# Designing a minibinder for holo-[acyl-carrier-protein] synthase

The target is holo-[acyl-carrier-protein] synthase from an unclassified Oleiphilus.

Target sequence: MIGVGVDLLKIERIEKAMSNNPERFPEKVLSDAELTEFVRLDRGQENFVAKRFAVKEAVAKALGTGFSSGVSWRDISLQHDSNGKPVVTLTDGAQSRFEELNASSLEISLSDDAGFVIAYANLS

Starting binder: QKMSYEEVIKRAQEILKNGADDEEAKKLLREIRENYGISEKVIDAIFKLFKRQPEALVIILKFFLELLQ

Every structure and binding effect described here is predicted by computation, not measured.

## 1. R52K

The starting binder is the current lead. Its R52, in helix 3, lies near the target's similarly charged K61. Is R52K an upgrade?

Prediction: No, more of a sidegrade. The lysine finds no lasting partner on the target. It is no longer close to K61, but that proximity seems to cost little.

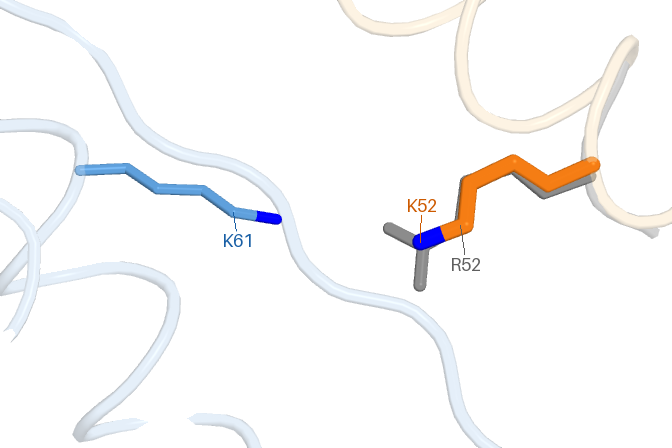
R52K beside target K61, with the old side chain in gray, the new one in orange and target residues in blue. In every panel, a dashed line is a polar contact in that particular model; the discussion ignores those that don't recur across predictions.

## 2. L49R

The binder's L49, in helix 3, rests against target V6, D7 and L8. Does L49R damage the interface?

Prediction: Yes, binding likely suffers. The arginine forms a salt bridge with target D7, touches L8 and hydrogen-bonds to its backbone. However, it loses V6 and takes over from binder R52 as the positive charge near target K61. Repulsion and the cost of burying a charge may outweigh the new bonds.

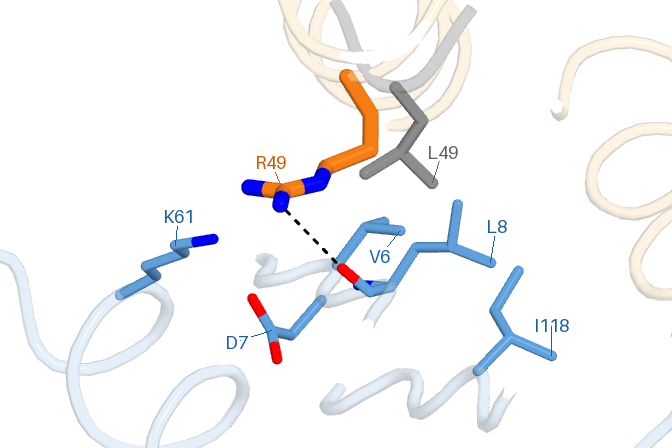
L49R with target V6, D7, L8, K61 and I118.

## 3. E55Y

In the loop before helix 4, binder E55 forms a salt bridge with target K10 and touches F116. With E55Y, is binding tightened or loosened?

Prediction: Loosened, by the look of it. Tyrosine holds on to neither residue. Losing the charge pair, with no aromatic packing in return, probably accounts for the decline.

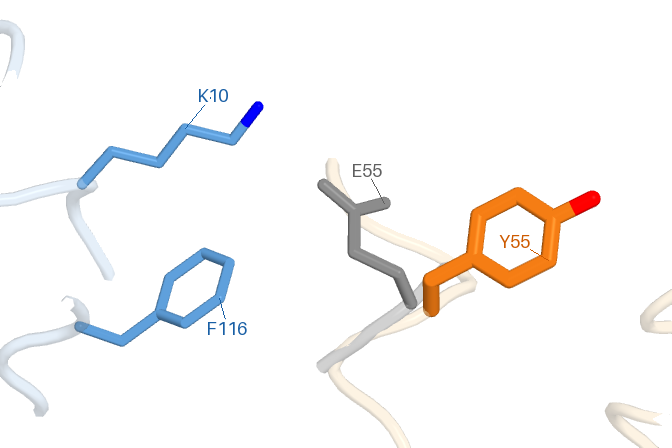
E55Y with target K10 and F116.

## 4. F63A

From helix 4, binder F63 lies across the target's strands at S109, L110, S111, I118 and Y120. Is F63A an upgrade?

Prediction: No, a major downgrade. The binder can no longer be placed reliably on the target. A methyl group covers little of what the ring did, which suggests that F63 anchors the interface.

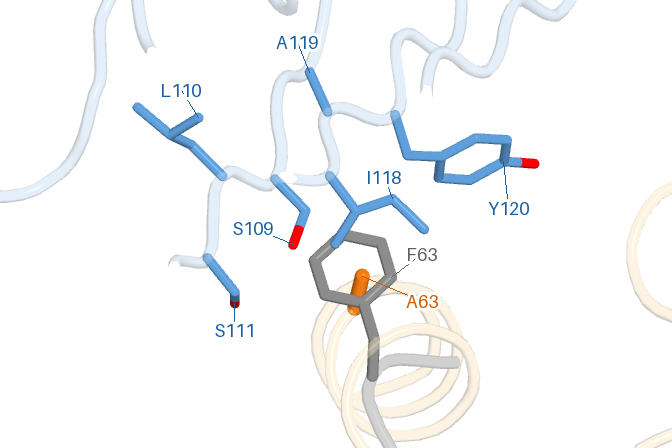
F63A with target S109, L110, S111, I118 and Y120.

## 5. K41Q

The binder's K41, in helix 3, touches M1 at the start of the target chain. Does K41Q harm the interface?

Prediction: No, binding likely holds. Glutamine keeps the contact with M1, which apparently does not need a positive charge. With no clear gain, the current lead stays.

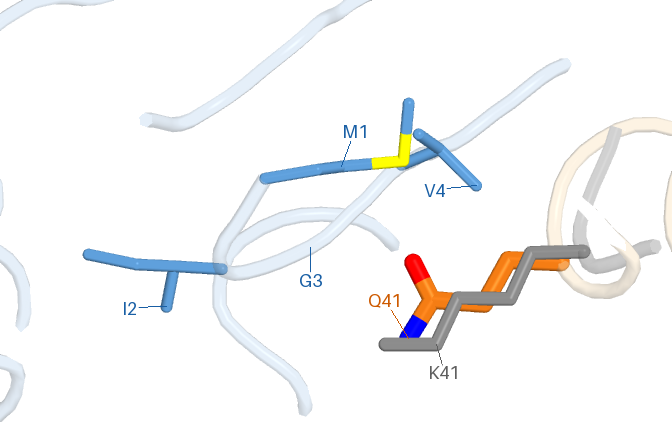
K41Q with target M1, I2, G3 and V4.

## 6. L67Q

Near the end of helix 4, binder L67 sits against target S109 and Y120. Does L67Q tighten or loosen binding?

Prediction: It appears to loosen it. Glutamine hydrogen-bonds to S109 but gives up the packing with Y120. A polar group can bond just as readily with water, so the new link probably cannot repay the lost hydrophobic contact.

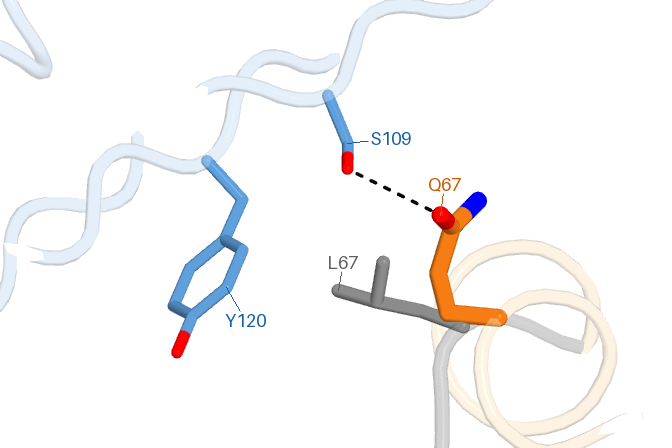
L67Q with target S109 and Y120.

## 7. A56R

The binder's small loop residue A56 nestles against target L8 and F116. Is A56R an upgrade?

Prediction: No, a downgrade. Arginine touches the same residues, and binder Q53 gains a hydrogen bond to the backbone of L8. But binder E55 loses its salt bridge with target K10, and binder I60 parts from target I118. The long side chain seems to push its neighbors out of position.

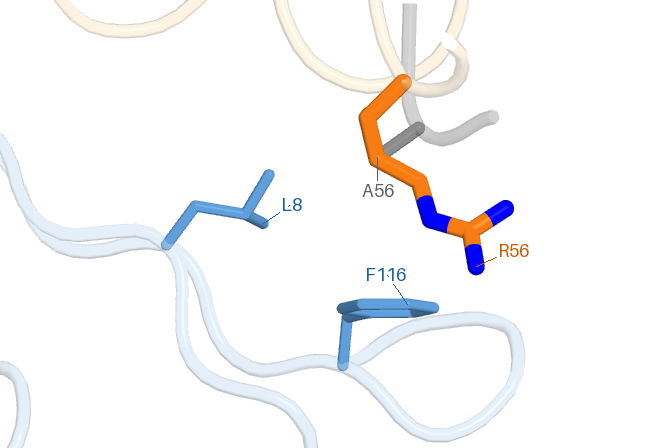
A56R with target L8 and F116.

## 8. Q53W

In the same loop, binder Q53 contacts only target L8. Does Q53W damage the interface?

Prediction: No, binding likely stays about level. Tryptophan keeps L8 and reaches target K10 and F116, while binder R52 is no longer near target K61. The contacts do not explain why this wider reach brings no benefit, and the current lead is unchanged.

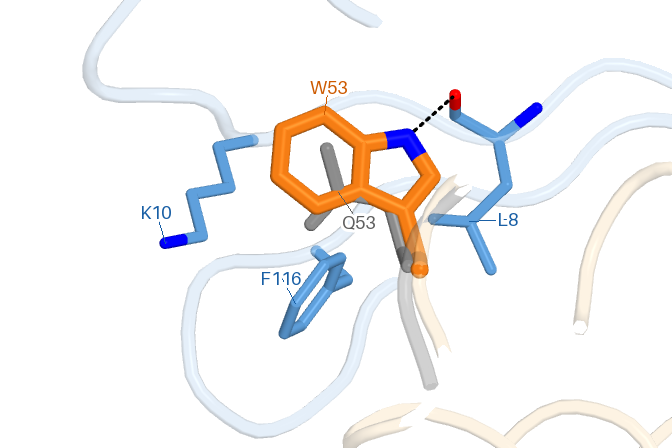
Q53W with target L8, K10 and F116.

## 9. Q53Y

This candidate starts again from the binder's loop residue Q53, which leans on target L8. With Q53Y, is binding tightened or loosened?

Prediction: Tightened, by the look of it, and this candidate becomes the current lead. Tyrosine meets target L8, K10 and F116, a patch where a ring can cover both hydrophobic side chains and the lysine's carbon stem. Tryptophan reaches the same residues without a gain, so the smaller ring may simply fit better.

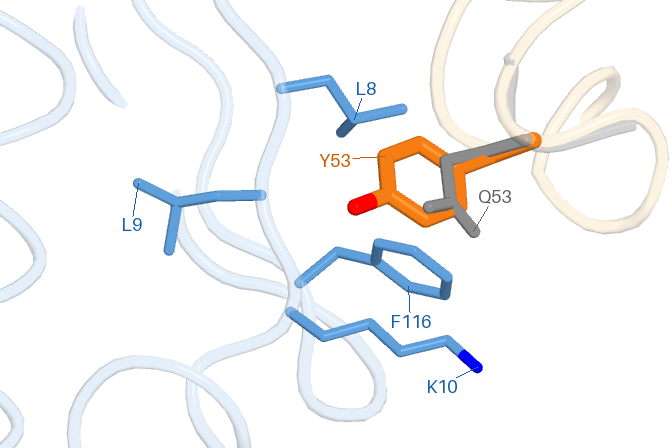
Q53Y with target L8, L9, K10 and F116.

## 10. F63L

The current lead, now carrying Y53, still has F63 in helix 4 over target S109, L110, S111, I118 and Y120. Is F63L an upgrade?

Prediction: No, a steep downgrade. As with alanine, no dependable bound arrangement emerges. Leucine is hydrophobic and fairly large, so this site seems to require the breadth and flatness of the ring as well.

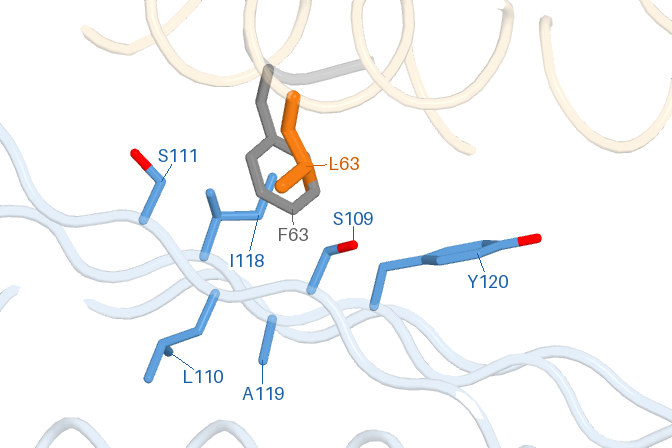
F63L with target S109, L110, S111, I118 and Y120.

## 11. I59F

The binder's I59, in helix 4, touches only target F116. Does I59F hurt the interface?

Prediction: No, it likely benefits binding, and the replacement joins Q53Y in the current lead. Phenylalanine keeps F116 and spreads onto target L8, S111, D112, D113 and I118. It probably fills space that isoleucine leaves open, which more than offsets binder L49 losing touch with target D7.

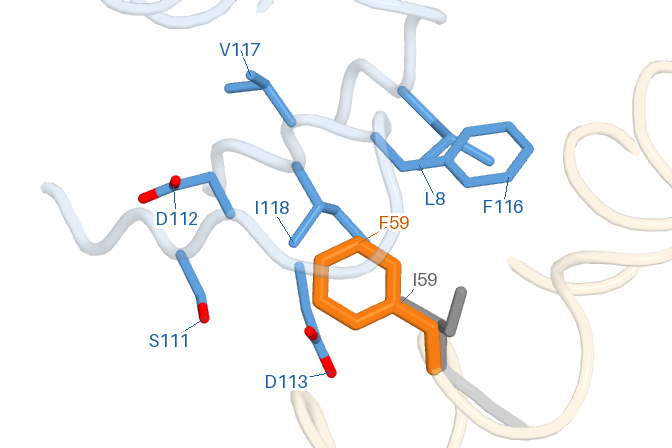
I59F with target L8, S111, D112, D113, F116 and I118.

## 12. E55R

The binder's loop residue E55 still pairs with target K10 and rests on F116. With E55R, is binding tightened or loosened?

Prediction: Loosened, it seems. Arginine makes no stable contact with the target, and a new one between binder K41 and target V4 does not compensate. Both tyrosine and arginine fare worse here, suggesting that the negative charge opposite K10 matters.

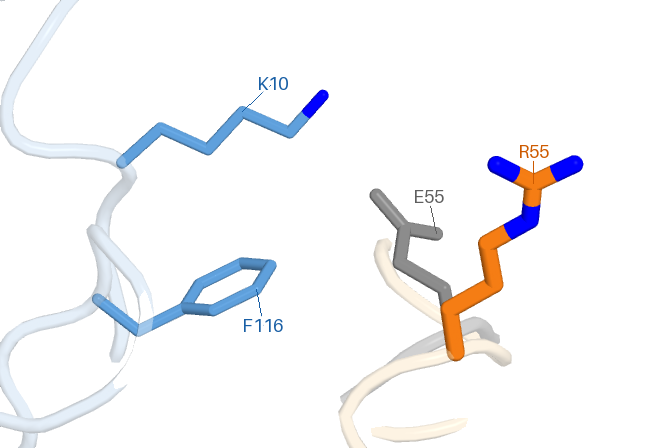
E55R with target K10 and F116.

## 13. F64W

The binder's F64, in helix 4, fits against target V6 and Y120. Is F64W an upgrade?

Prediction: No, a large downgrade. Tryptophan touches the same residues, so the contacts leave the drop unexplained. One possibility is that the bulkier ring strains a snug site.

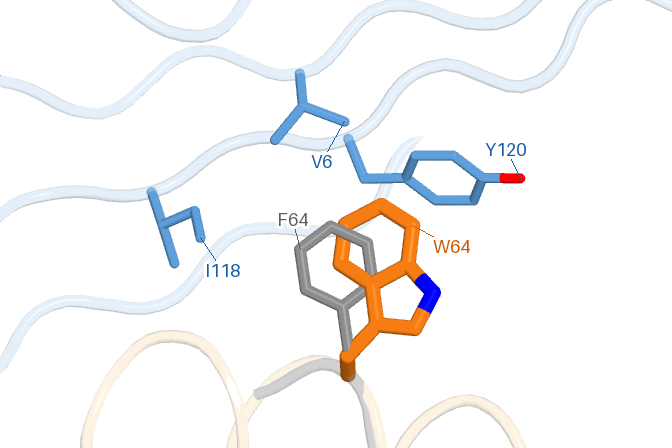
F64W with target V6, I118 and Y120.

## 14. I32V

The binder's I32 lies in helix 2 and has no regular contact with the target. Does I32V damage the interface?

Prediction: No, binding likely holds. Valine also stays clear of the target, and the binder appears to tolerate the slightly shorter side chain. The current lead keeps I32.

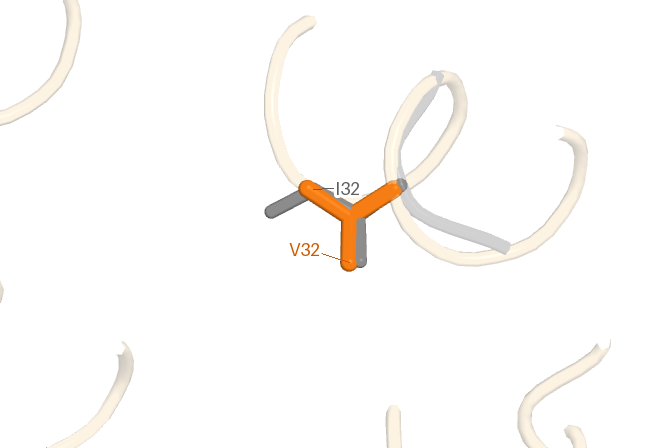
I32V, with no target residue near enough to draw.

## 15. F59Y

In helix 4, the binder's F59 covers target L8, S111, D112, D113, F116 and I118. Does F59Y tighten or loosen binding?

Prediction: It looks to loosen it. Tyrosine hydrogen-bonds to both the side chain and backbone of S111 and keeps most of the packing, though it loses D112. Stripping water from the hydroxyl, or shifting the ring to make room for it, may cost more than those bonds return.

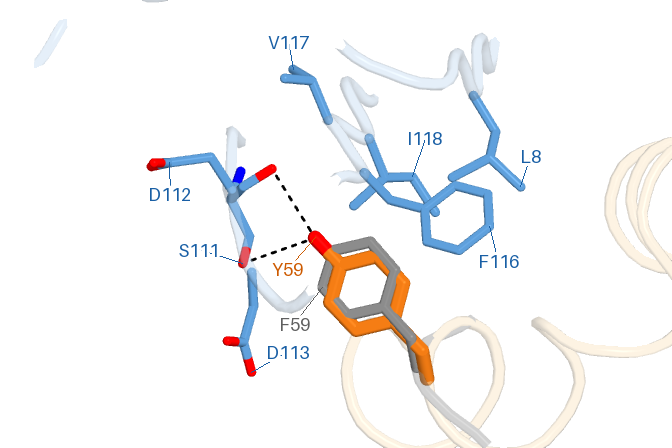
F59Y with target L8, S111, D112, D113, F116 and I118.

## 16. Q1S

The binder begins with Q1, a loop residue that does not engage the target. Is Q1S an upgrade?

Prediction: No, a sidegrade. Serine makes no lasting contact either. Exchanging polar residues this far from the interface seems to matter little, and the replacement is not kept.

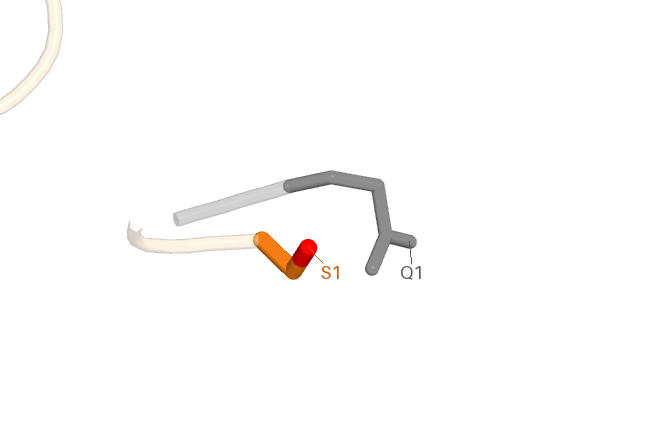
Q1S, with no target residue close enough to show.

## 17. I60F

The binder's I60, in helix 4, sits against target L8 and I118. Does I60F damage the interface?

Prediction: Yes, binding likely suffers. The ring only grazes those residues, although binder F64 gains contact with I118. Despite its size, phenylalanine seems to match this spot less well than the compact, branched isoleucine.

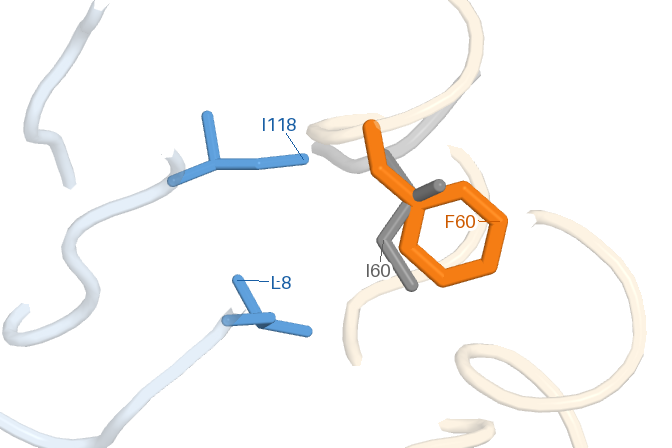
I60F with target L8 and I118.

## 18. L49S

In the current lead, L49 of helix 3 touches target V6 and L8. With L49S, is binding tightened or loosened?

Prediction: Tightened, by the look of it, making this the current lead. Serine keeps only L8, but binder V42 now meets target Y120 and binder Y53 reaches target L9. A small residue may let the binder settle more closely, which would also fit the poorer result with the long arginine.

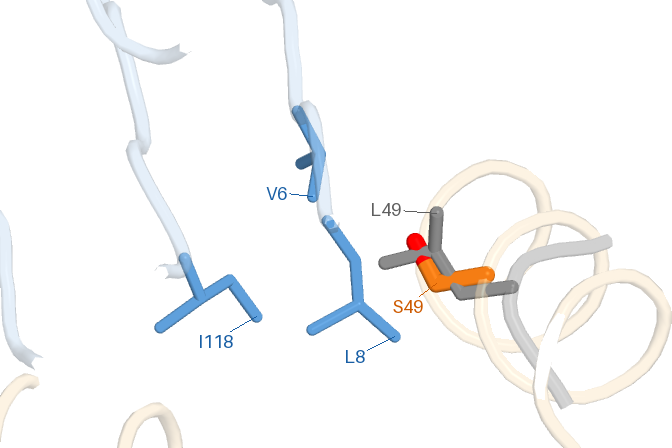
L49S with target V6, L8 and I118.

## 19. N35S

The binder's N35, in helix 2, has no consistent partner on the target. Is N35S an upgrade?

Prediction: No, another sidegrade. Serine likewise stays out of the interface, so little change is to be expected. The current lead keeps N35.

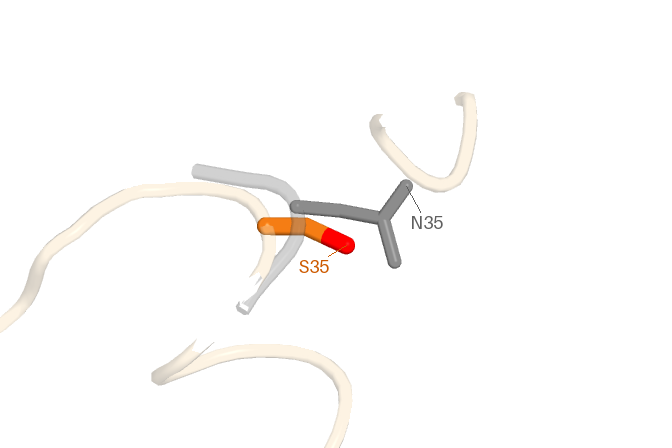
N35S, with no target residue within drawing range.

## The best design

The best design carries L49S + Q53Y + I59F. It is predicted to bind far better than the starting binder, with a confidently modelled interface.

Final binder: QKMSYEEVIKRAQEILKNGADDEEAKKLLREIRENYGISEKVIDAIFKSFKRYPEALVFILKFFLELLQ

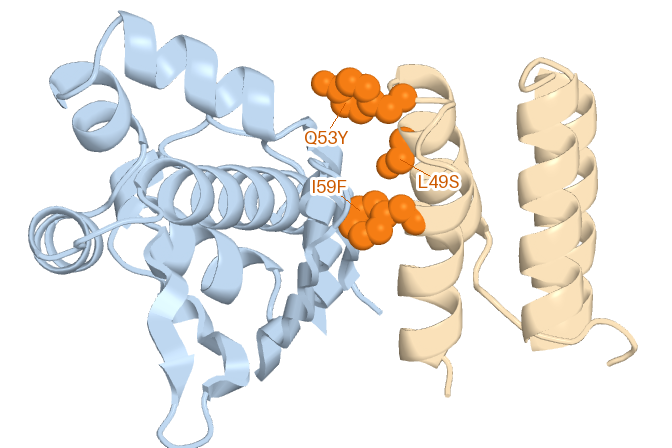
The final complex, with the target in pale blue, the binder in pale orange and the changed side chains as orange spheres.

## What this target wants

The predictions favor close hydrophobic packing across the target's strands, carried mainly by binder helix 4. Phenylalanine is preferred at binder position 63, over target S109 to S111, I118 and Y120, and at 64, against V6 and Y120. These are the positions where replacements cost most. The same helix does best with phenylalanine at 59, reaching toward target F116 and I118, isoleucine at 60 beside target L8, and leucine at 67 against target Y120.

In the preceding loop, the predictions favor tyrosine at binder position 53, over target L8 to K10 and F116, an acidic residue at 55 to pair with K10, and a small one at 56. In helix 3, a small serine at 49 is preferred opposite target L8. The replacements tried at binder positions 1, 32, 35, 41 and 52 make little predicted difference.

The predictions argue against shrinking binder F63, enlarging I60 or F64, placing arginine at 49 or 56, and removing the charge of E55. They also discourage adding polar groups at 59 or 67, where new hydrogen bonds come with weaker predicted binding.